# Mutating a minibinder against Enhancer of rudimentary homolog

The target was Enhancer of rudimentary homolog: MSHTILLVQFSDRKDSRTYIDYESLPLALDGVCQLYEQALKATNPQLKNITYDVNDLFSYIDSLRDMCALVQDRQSNCYIPRDKQWIKDQAFKHLKKQAHV

The starting binder was: QKPLEEIQLIEIKGRILVIIELDTGEAELIIVPKEQFKSESFQKLKKYANEYDSYVEKYNKTKSPEDKKKAKDFFEKNKDEILKLAEEIKKEQ

Co-folded model of the target and the binder:
């Protein structure tokens, strides 16, 4: 399992930067989806169930000032930086796996 | 499209994440707890990070390739000491 740090900057403000650490990449990808789901709930507080198209998730990721995943390489214990496009690709694959029965 | 800075400090809930870019393109990470904020090794590292940030802030205003180069040159000049301090911080944990 690869320890993964998700770096996010929500706006141009430096104090909008945050990080969240996860025990694995799949958990970090769940975290990316949860960030969007939380943003949807914040703008639509009356909604009990959140559904969205994956393209809406990708638009959300693009709307962030910055997003990067730092994925631990188990051999070196250094972290490999992964950009927004890589995160989108992984999130798509992750969501596809969850949709299969 | 130039997402990762050579050195970053991000403070959340009484901890600081230190991120240092390596020559390989990988990153070294340290999570610094509140009890280490006053340590000599972390204070020295923070001084380097703050000075680096001043170059990055200049680049963010001007978007000049020269200002970007100045930030990179500062980091490259000090990289060995920054990495040494990072190792000292880890040993103190």
């Amino acid at each position: 399992m690869s320890h993964t740090i998700l770096l996010v900057q929500f706006s141009d403000r430096k104090d909008s930067r945050t990080y969240i650490d996860y025990e694995s990449l799949p958990l970090a990808l769940d975290g990316v989806c949860q960030l969007y789901e939380q943003a949807l709930k914040a703008t639509n507080p009356q909604l009990k169930n959140i559904t969205y198209d994956v393209n809406d998730l990708f638009s959300y990721i693009d709307s962030l000032r910055d997003m990067c995943a730092l994925v631990q390489d188990r051999q070196s214990n250094c972290y490999i930086p992964r950009d927004k496009q890589w995160i989108k690709d992984q999130a798509f694959k992750h969501l596809k796996k969850q949709a299969h029965v | 499209q130039k997402p990762l800075e050579e050195i970053q400090l991000i403070e959340i809930k009484g901890r600081i994440l230190v991120i240092i870019e390596l020559d390989t393109g990988e990153a070294e990470l340290i999570i610094v707890p509140k009890e280490q904020f006053k340590s000599e090794s972390f204070q020295k590292l923070k001084k380097y990070a703050n000075e680096y940030d001043s170059y990055v802030e200049k680049y963010n205003k001007t978007k000049s390739p020269e200002d970007k180069k100045k930030a990179k040159d500062f980091f490259e000049k000090n990289k060995d000491e920054i990495l040494k301090l990072a190792e000292e911080i880890k040993k103190e944990q």

Every structure and every effect on binding described here was predicted by computation, and none was measured.

## Round 1: glutamine in place of Ile12

With glutamine at this position in its first strand, the binder ranked far better and became the incumbent, the design to beat. Isoleucine had rested against the target's Thr18 and Tyr19. Glutamine kept the Tyr19 contact and formed a hydrogen bond to Thr18, so the gain probably came from giving a polar target residue a polar partner.

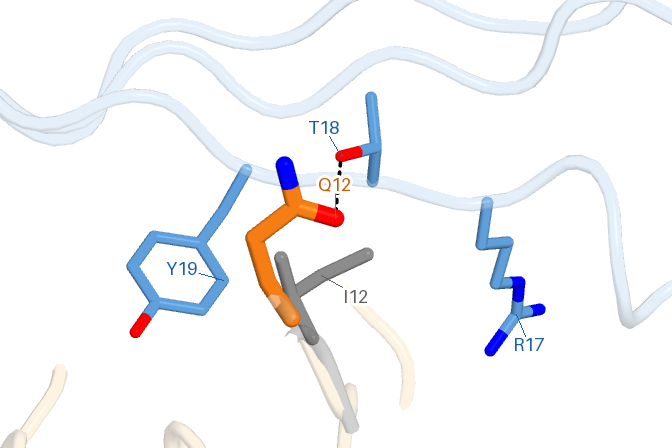
Glutamine (orange) in place of binder Ile12 (gray), beside target Arg17, Thr18 and Tyr19 (blue). Dashes in these pictures mark polar contacts in a single prediction; the description keeps to bonds found in a majority of the models.

## Round 2: leucine in place of Glu5, isoleucine in place of Gln12

This pair ranked far worse than the incumbent, and no reliable complex was predicted. The mutations removed the loop charge that had paired with target Arg17 and the amide that had bonded to target Thr18. Given round 1, the return to isoleucine could account for much of the drop.

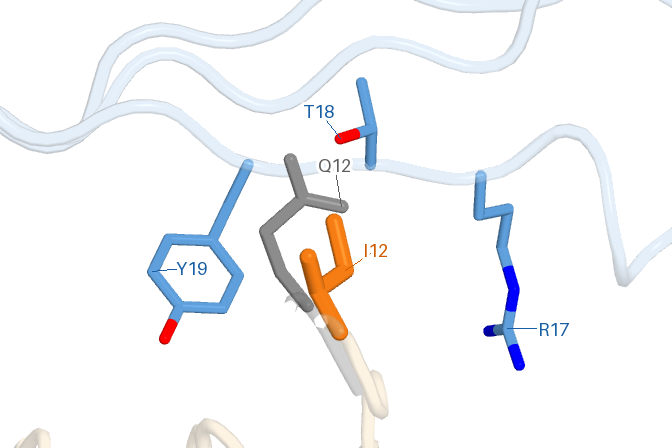
Isoleucine in place of binder Gln12, near target Arg17, Thr18 and Tyr19.

## Round 3: serine in place of Leu4, threonine in place of Ala27

The variant ranked far worse and could not be placed on the target with confidence. In the incumbent, loop residue Leu4 touched target Leu70 and Pro81, while Ala27, in the third strand, shared a backbone hydrogen bond with target Tyr79. Serine offers less nonpolar surface, and threonine's branch might have crowded the backbone pairing, but neither was tested alone.

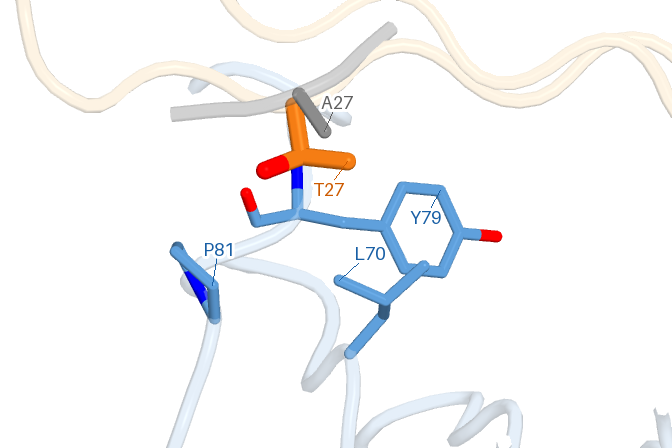
Threonine in place of binder Ala27, overlaid on the earlier pose, with target Leu70, Tyr79 and Pro81.

## Round 4: phenylalanine in place of Leu29

Phenylalanine at this third-strand position ranked worse and was dropped. Leucine had lain against target Ile5, Leu70 and Tyr79, whereas the ring missed Leu70. Among other shifts, binder Arg15 lost its salt bridge to target Asp21. Although the patch was hydrophobic, a rigid aromatic ring may have been the wrong shape for it.

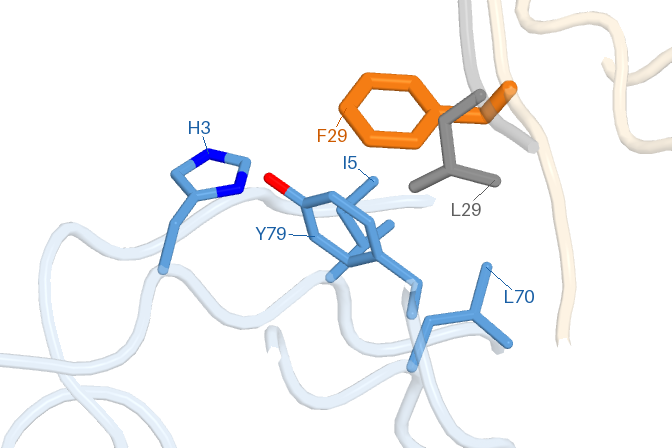
Phenylalanine in place of binder Leu29, among target His3, Ile5, Leu70 and Tyr79.

## Round 5: lysines in place of Ile19 and Leu29

Together, the lysines ranked far worse, leaving the binder's position uncertain. Ile19, in its second strand, had covered target Leu7 and Leu70, next to the patch under binder Leu29. Burying two charges against this nonpolar surface was probably too costly.

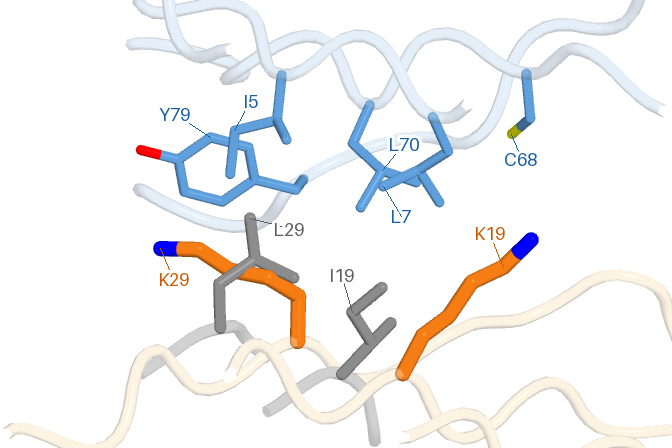
Lysines in place of binder Ile19 and Leu29, with target Ile5, Leu7, Leu70 and Tyr79.

## Round 6: leucine in place of Glu26, lysine in place of Leu29

This combination ranked better, and both mutations were carried forward. Glu26, in the binder's third strand, had touched target Cys78 but sat near the like charge of Asp73. Leucine removed that repulsion and reached target Cys78, Tyr79 and Ile80, a plausible though unisolated source of the gain. Binder Lys29 kept contact with target Ile5 and Tyr79 but lost Leu70. Its acceptance here cast suspicion on Lys19 in round 5.

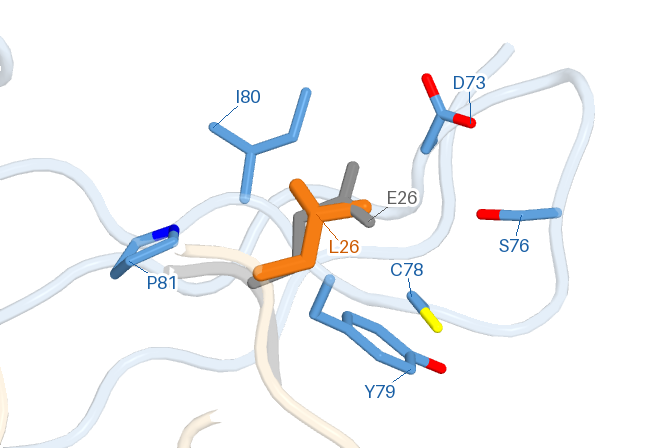
Leucine in place of binder Glu26, near target Asp73, Cys78, Tyr79 and Ile80.

## Round 7: tyrosine in place of Glu21, alanine in place of Lys29

The double mutant ranked better and took over as incumbent. In the binder's second strand, Glu21 had lacked a consistent partner, whereas tyrosine leaned on target Pro81. Ala29 touched only target Tyr79. Elsewhere, a few contacts disappeared, but binder Arg15 regained its salt bridge to target Asp21 and binder Ile19 regained target Leu7. Either the added ring or the removal of a long, charged side chain could have helped.

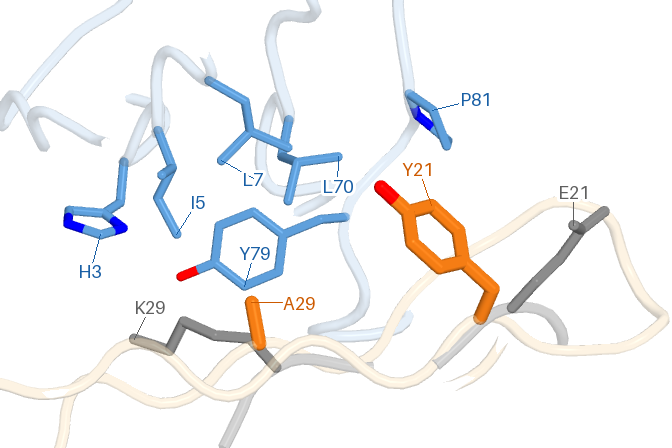
Tyrosine and alanine in place of binder Glu21 and Lys29, with target Ile5, Tyr79 and Pro81.

## Round 8: lysine in place of Gln1, aspartate in place of Glu28

The ranking hardly moved, so the incumbent stayed. Binder Gln1 had only grazed target Asp66, as binder Glu28 had target Cys78. Neither replacement held a contact, and there was apparently little to lose.

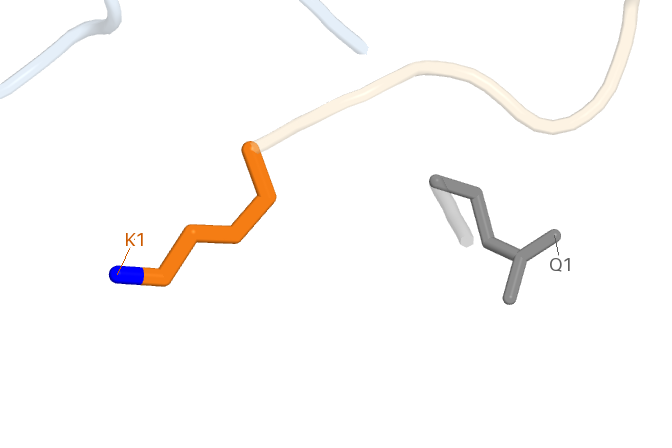
Lysine in place of binder Gln1, with the old binder overlaid on the new pose and no target residue close enough to draw.

## Round 9: leucine in place of Ile10, lysine in place of Leu17

These mutations ranked far worse. Leu17, in the binder's second strand, had covered target Ile5 and Tyr19, but lysine found no lasting partner. In the first strand, Leu10 kept target Tyr19 and lost Thr18. The binder shifted, breaking its hydrogen bonds to target Arg17 and Thr18. A charge at a nonpolar contact seemed the likelier cause.

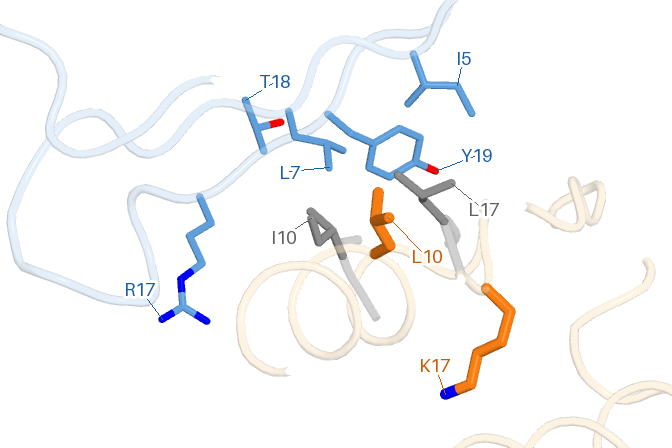
Leucine and lysine in place of binder Ile10 and Leu17, beside target Ile5, Thr18 and Tyr19.

## Round 10: valine in place of Tyr21, methionine in place of Ala27

This variant ranked about level with the incumbent and was not kept. Valine gave up target Pro81, while methionine reached both Pro81 and Leu70 and preserved the backbone bond to target Tyr79. One change may have offset the other.

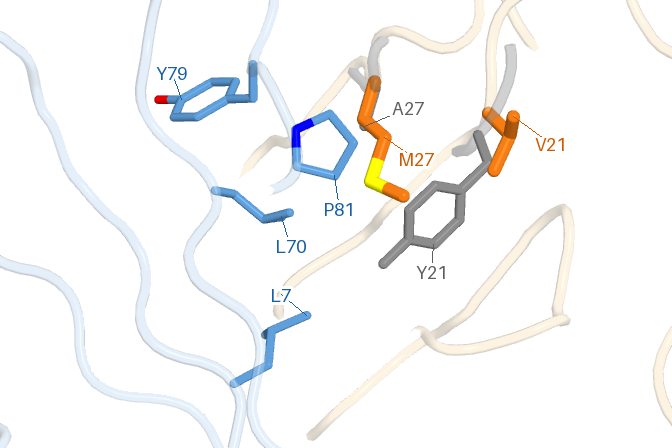
Valine and methionine in place of binder Tyr21 and Ala27, with target Leu70, Tyr79 and Pro81.

## Round 11: tryptophan in place of Leu17, tyrosine in place of Ile19

With both aromatics, the design ranked far worse and yielded no trustworthy arrangement of the two chains. The original side chains had fitted against target Ile5, Tyr19, Leu7 and Leu70. Two large rings probably overfilled that space.

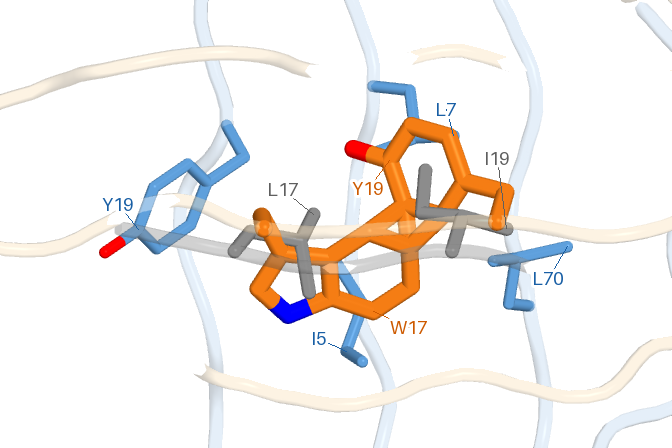
Tryptophan and tyrosine in place of binder Leu17 and Ile19, near target Ile5, Leu7, Tyr19 and Leu70.

## Round 12: glutamine in place of Glu5

Neutralizing this binder loop residue left the ranking essentially unchanged, and the incumbent remained. Glutamate had formed salt bridges with target Lys14 and Arg17, and glutamine held neither. Such pairs often contribute little when water competes for the charges, as may have happened here.

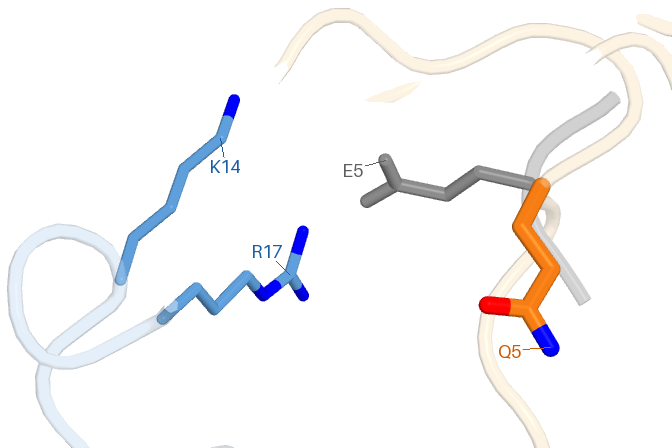
Glutamine in place of binder Glu5, with target Lys14 and Arg17.

## Round 13: asparagine in place of Gln12, tyrosine in place of Ala29

The pair ranked far worse. Yet Asn12 kept the hydrogen bond to target Thr18 and added one to the backbone of target Tyr19, while Tyr29 extended beyond target Tyr79 to His3 and Ile5. These local contacts did not explain the drop. Binder Gln8 did lose its bond to target Arg17, so the shorter amide or the larger ring may have strained the wider fit.

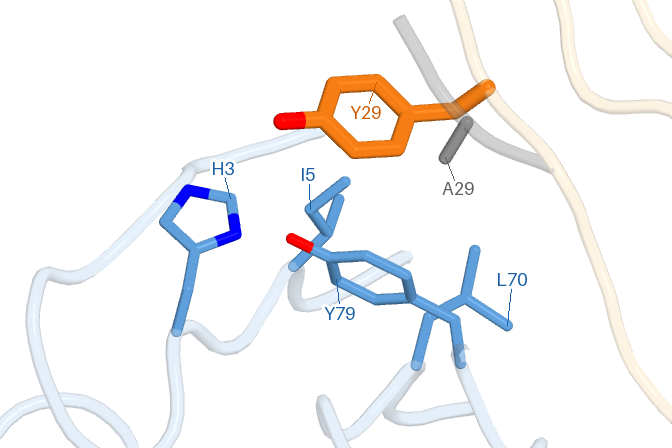
Tyrosine in place of binder Ala29, among target His3, Ile5, Leu70 and Tyr79.

## Round 14: tyrosine in place of Gln1

Tyrosine at the binder's tip ranked about the same and was not adopted. Where glutamine had brushed target Asp66, tyrosine hydrogen-bonded to target Arg17 and Asp66 and touched Cys68, Pro81 and Asp83. Binder Glu5, however, lost its salt bridge to Arg17. That exchange, or the cost of ordering a chain end, may have cancelled the benefit.

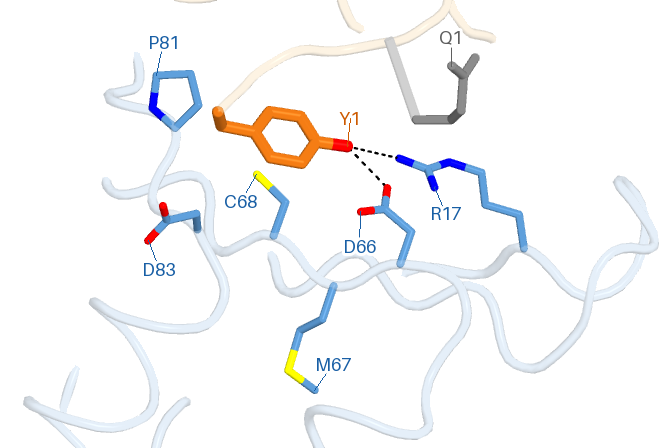
Tyrosine in place of binder Gln1, with the old binder overlaid on the new pose, near target Arg17, Asp66, Cys68, Pro81 and Asp83.

## Round 15: isoleucine in place of Gln12, tyrosine in place of Ile19

This design ranked far worse and sat differently on the target. Ile12 met target Ile5, Tyr19 and Asp21, with no bond to Thr18. The binder's new tyrosine kept target Leu7 but traded Leu70 for Arg17. Both mutations had appeared in poorly ranked designs before, and either the lost amide or the added bulk could have displaced the binder.

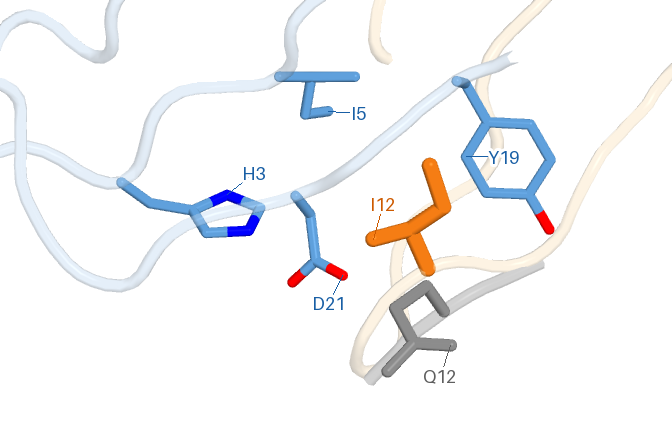
Isoleucine in place of binder Gln12, with the old binder overlaid on the new pose, beside target Ile5, Tyr19 and Asp21.

## Round 16: glutamate in place of Tyr21, leucine in place of Ala27

The result was a near tie, and the incumbent held. Glutamate lost target Pro81, while leucine covered target Leu70 and Pro81 with the backbone bond to Tyr79 intact. As in round 10, binder position 27 seemed able to take over from position 21.

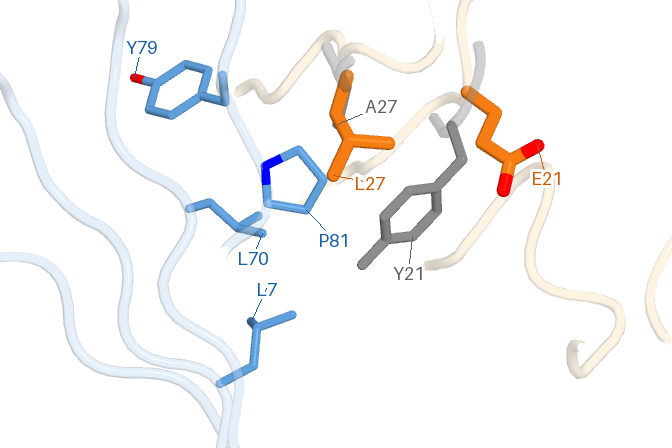
Glutamate and leucine in place of binder Tyr21 and Ala27, with target Leu70, Tyr79 and Pro81.

## Round 17: proline in place of Leu17

This single mutation ranked far worse. Proline still touched target Tyr19 but no longer Ile5, and the binder's neighboring strand lost contacts from Gln8 and Ile10. Lacking a backbone amide hydrogen, proline probably distorted the sheet as well as shortening the side chain's reach.

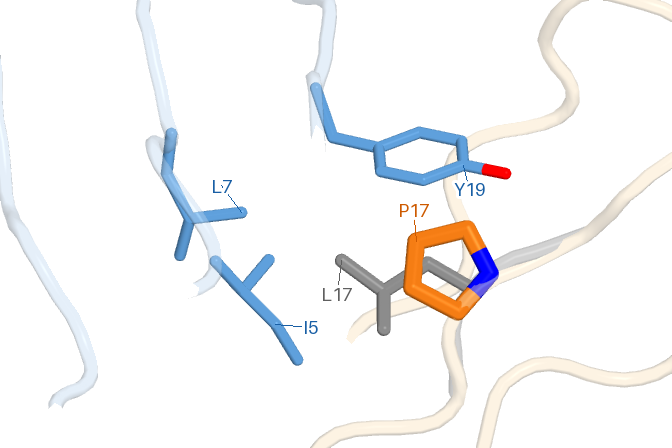
Proline in place of binder Leu17, near target Ile5, Leu7 and Tyr19.

## Round 18: leucine in place of Ile10

Alone, this mutation ranked on a par with the incumbent and was not retained. Leucine stayed against target Tyr19 and exchanged Thr18 for Arg17. Binder Gln8 lost its hydrogen bond, suggesting that this bond was dispensable. The result also pointed to Lys17 as the main problem in round 9.

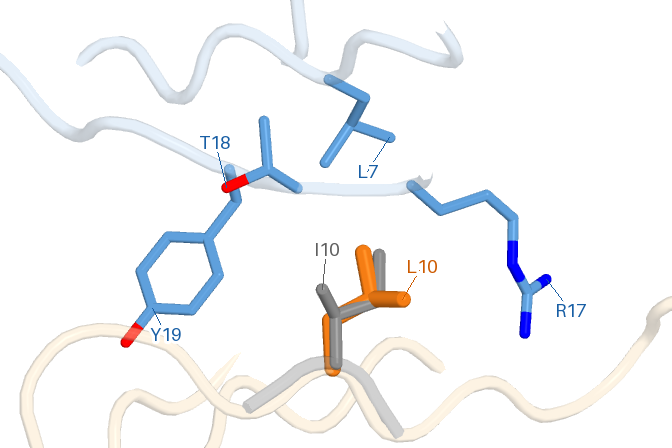
Leucine in place of binder Ile10, beside target Leu7, Arg17, Thr18 and Tyr19.

## The final design and what the predictions favored

The incumbent from round 7 finished best, ranking far better than the start with a confidently predicted interface. It carried glutamine in place of Ile12, tyrosine in place of Glu21, leucine in place of Glu26 and alanine in place of Leu29.

Its sequence was: QKPLEEIQLIEQKGRILVIIYLDTGLAEAIIVPKEQFKSESFQKLKKYANEYDSYVEKYNKTKSPEDKKKAKDFFEKNKDEILKLAEEIKKEQ

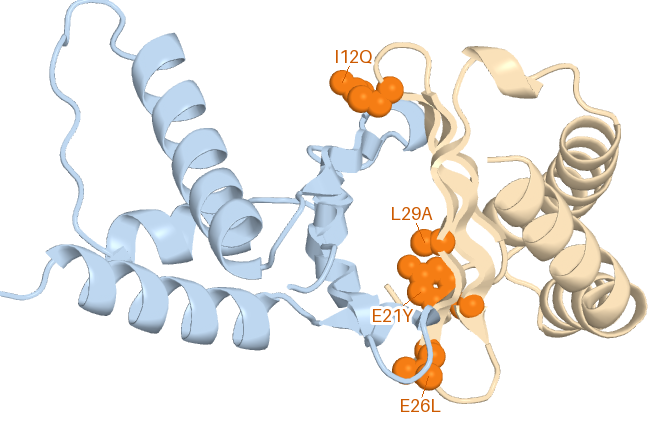
The final complex, with the target pale blue, the binder pale orange and side chains that differ from the start as orange spheres.

The predictions favored medium-sized aliphatic residues at binder positions 17 and 19, covering target Ile5, Leu7, Tyr19 and Leu70, with isoleucine or leucine alongside at position 10. The clearest single gain came from glutamine at binder position 12, hydrogen-bonded to target Thr18.

In the binder's third strand, the favored designs had leucine at 26 against target Cys78 and Ile80, a backbone bond from 27 to target Tyr79, and a small residue at 29. Target Pro81 could be covered from binder position 21 or 27. These preferences rested mostly on paired mutations and were less certain.

The rankings argued against lysine or large rings at binder positions 17 and 19, proline at 17, aromatics at 29 and probably a negative charge near target Asp73. Adding contacts at binder position 1 or removing them at position 5 mattered little, so the predictions favored a well-fitted sheet over extra contacts at its edges.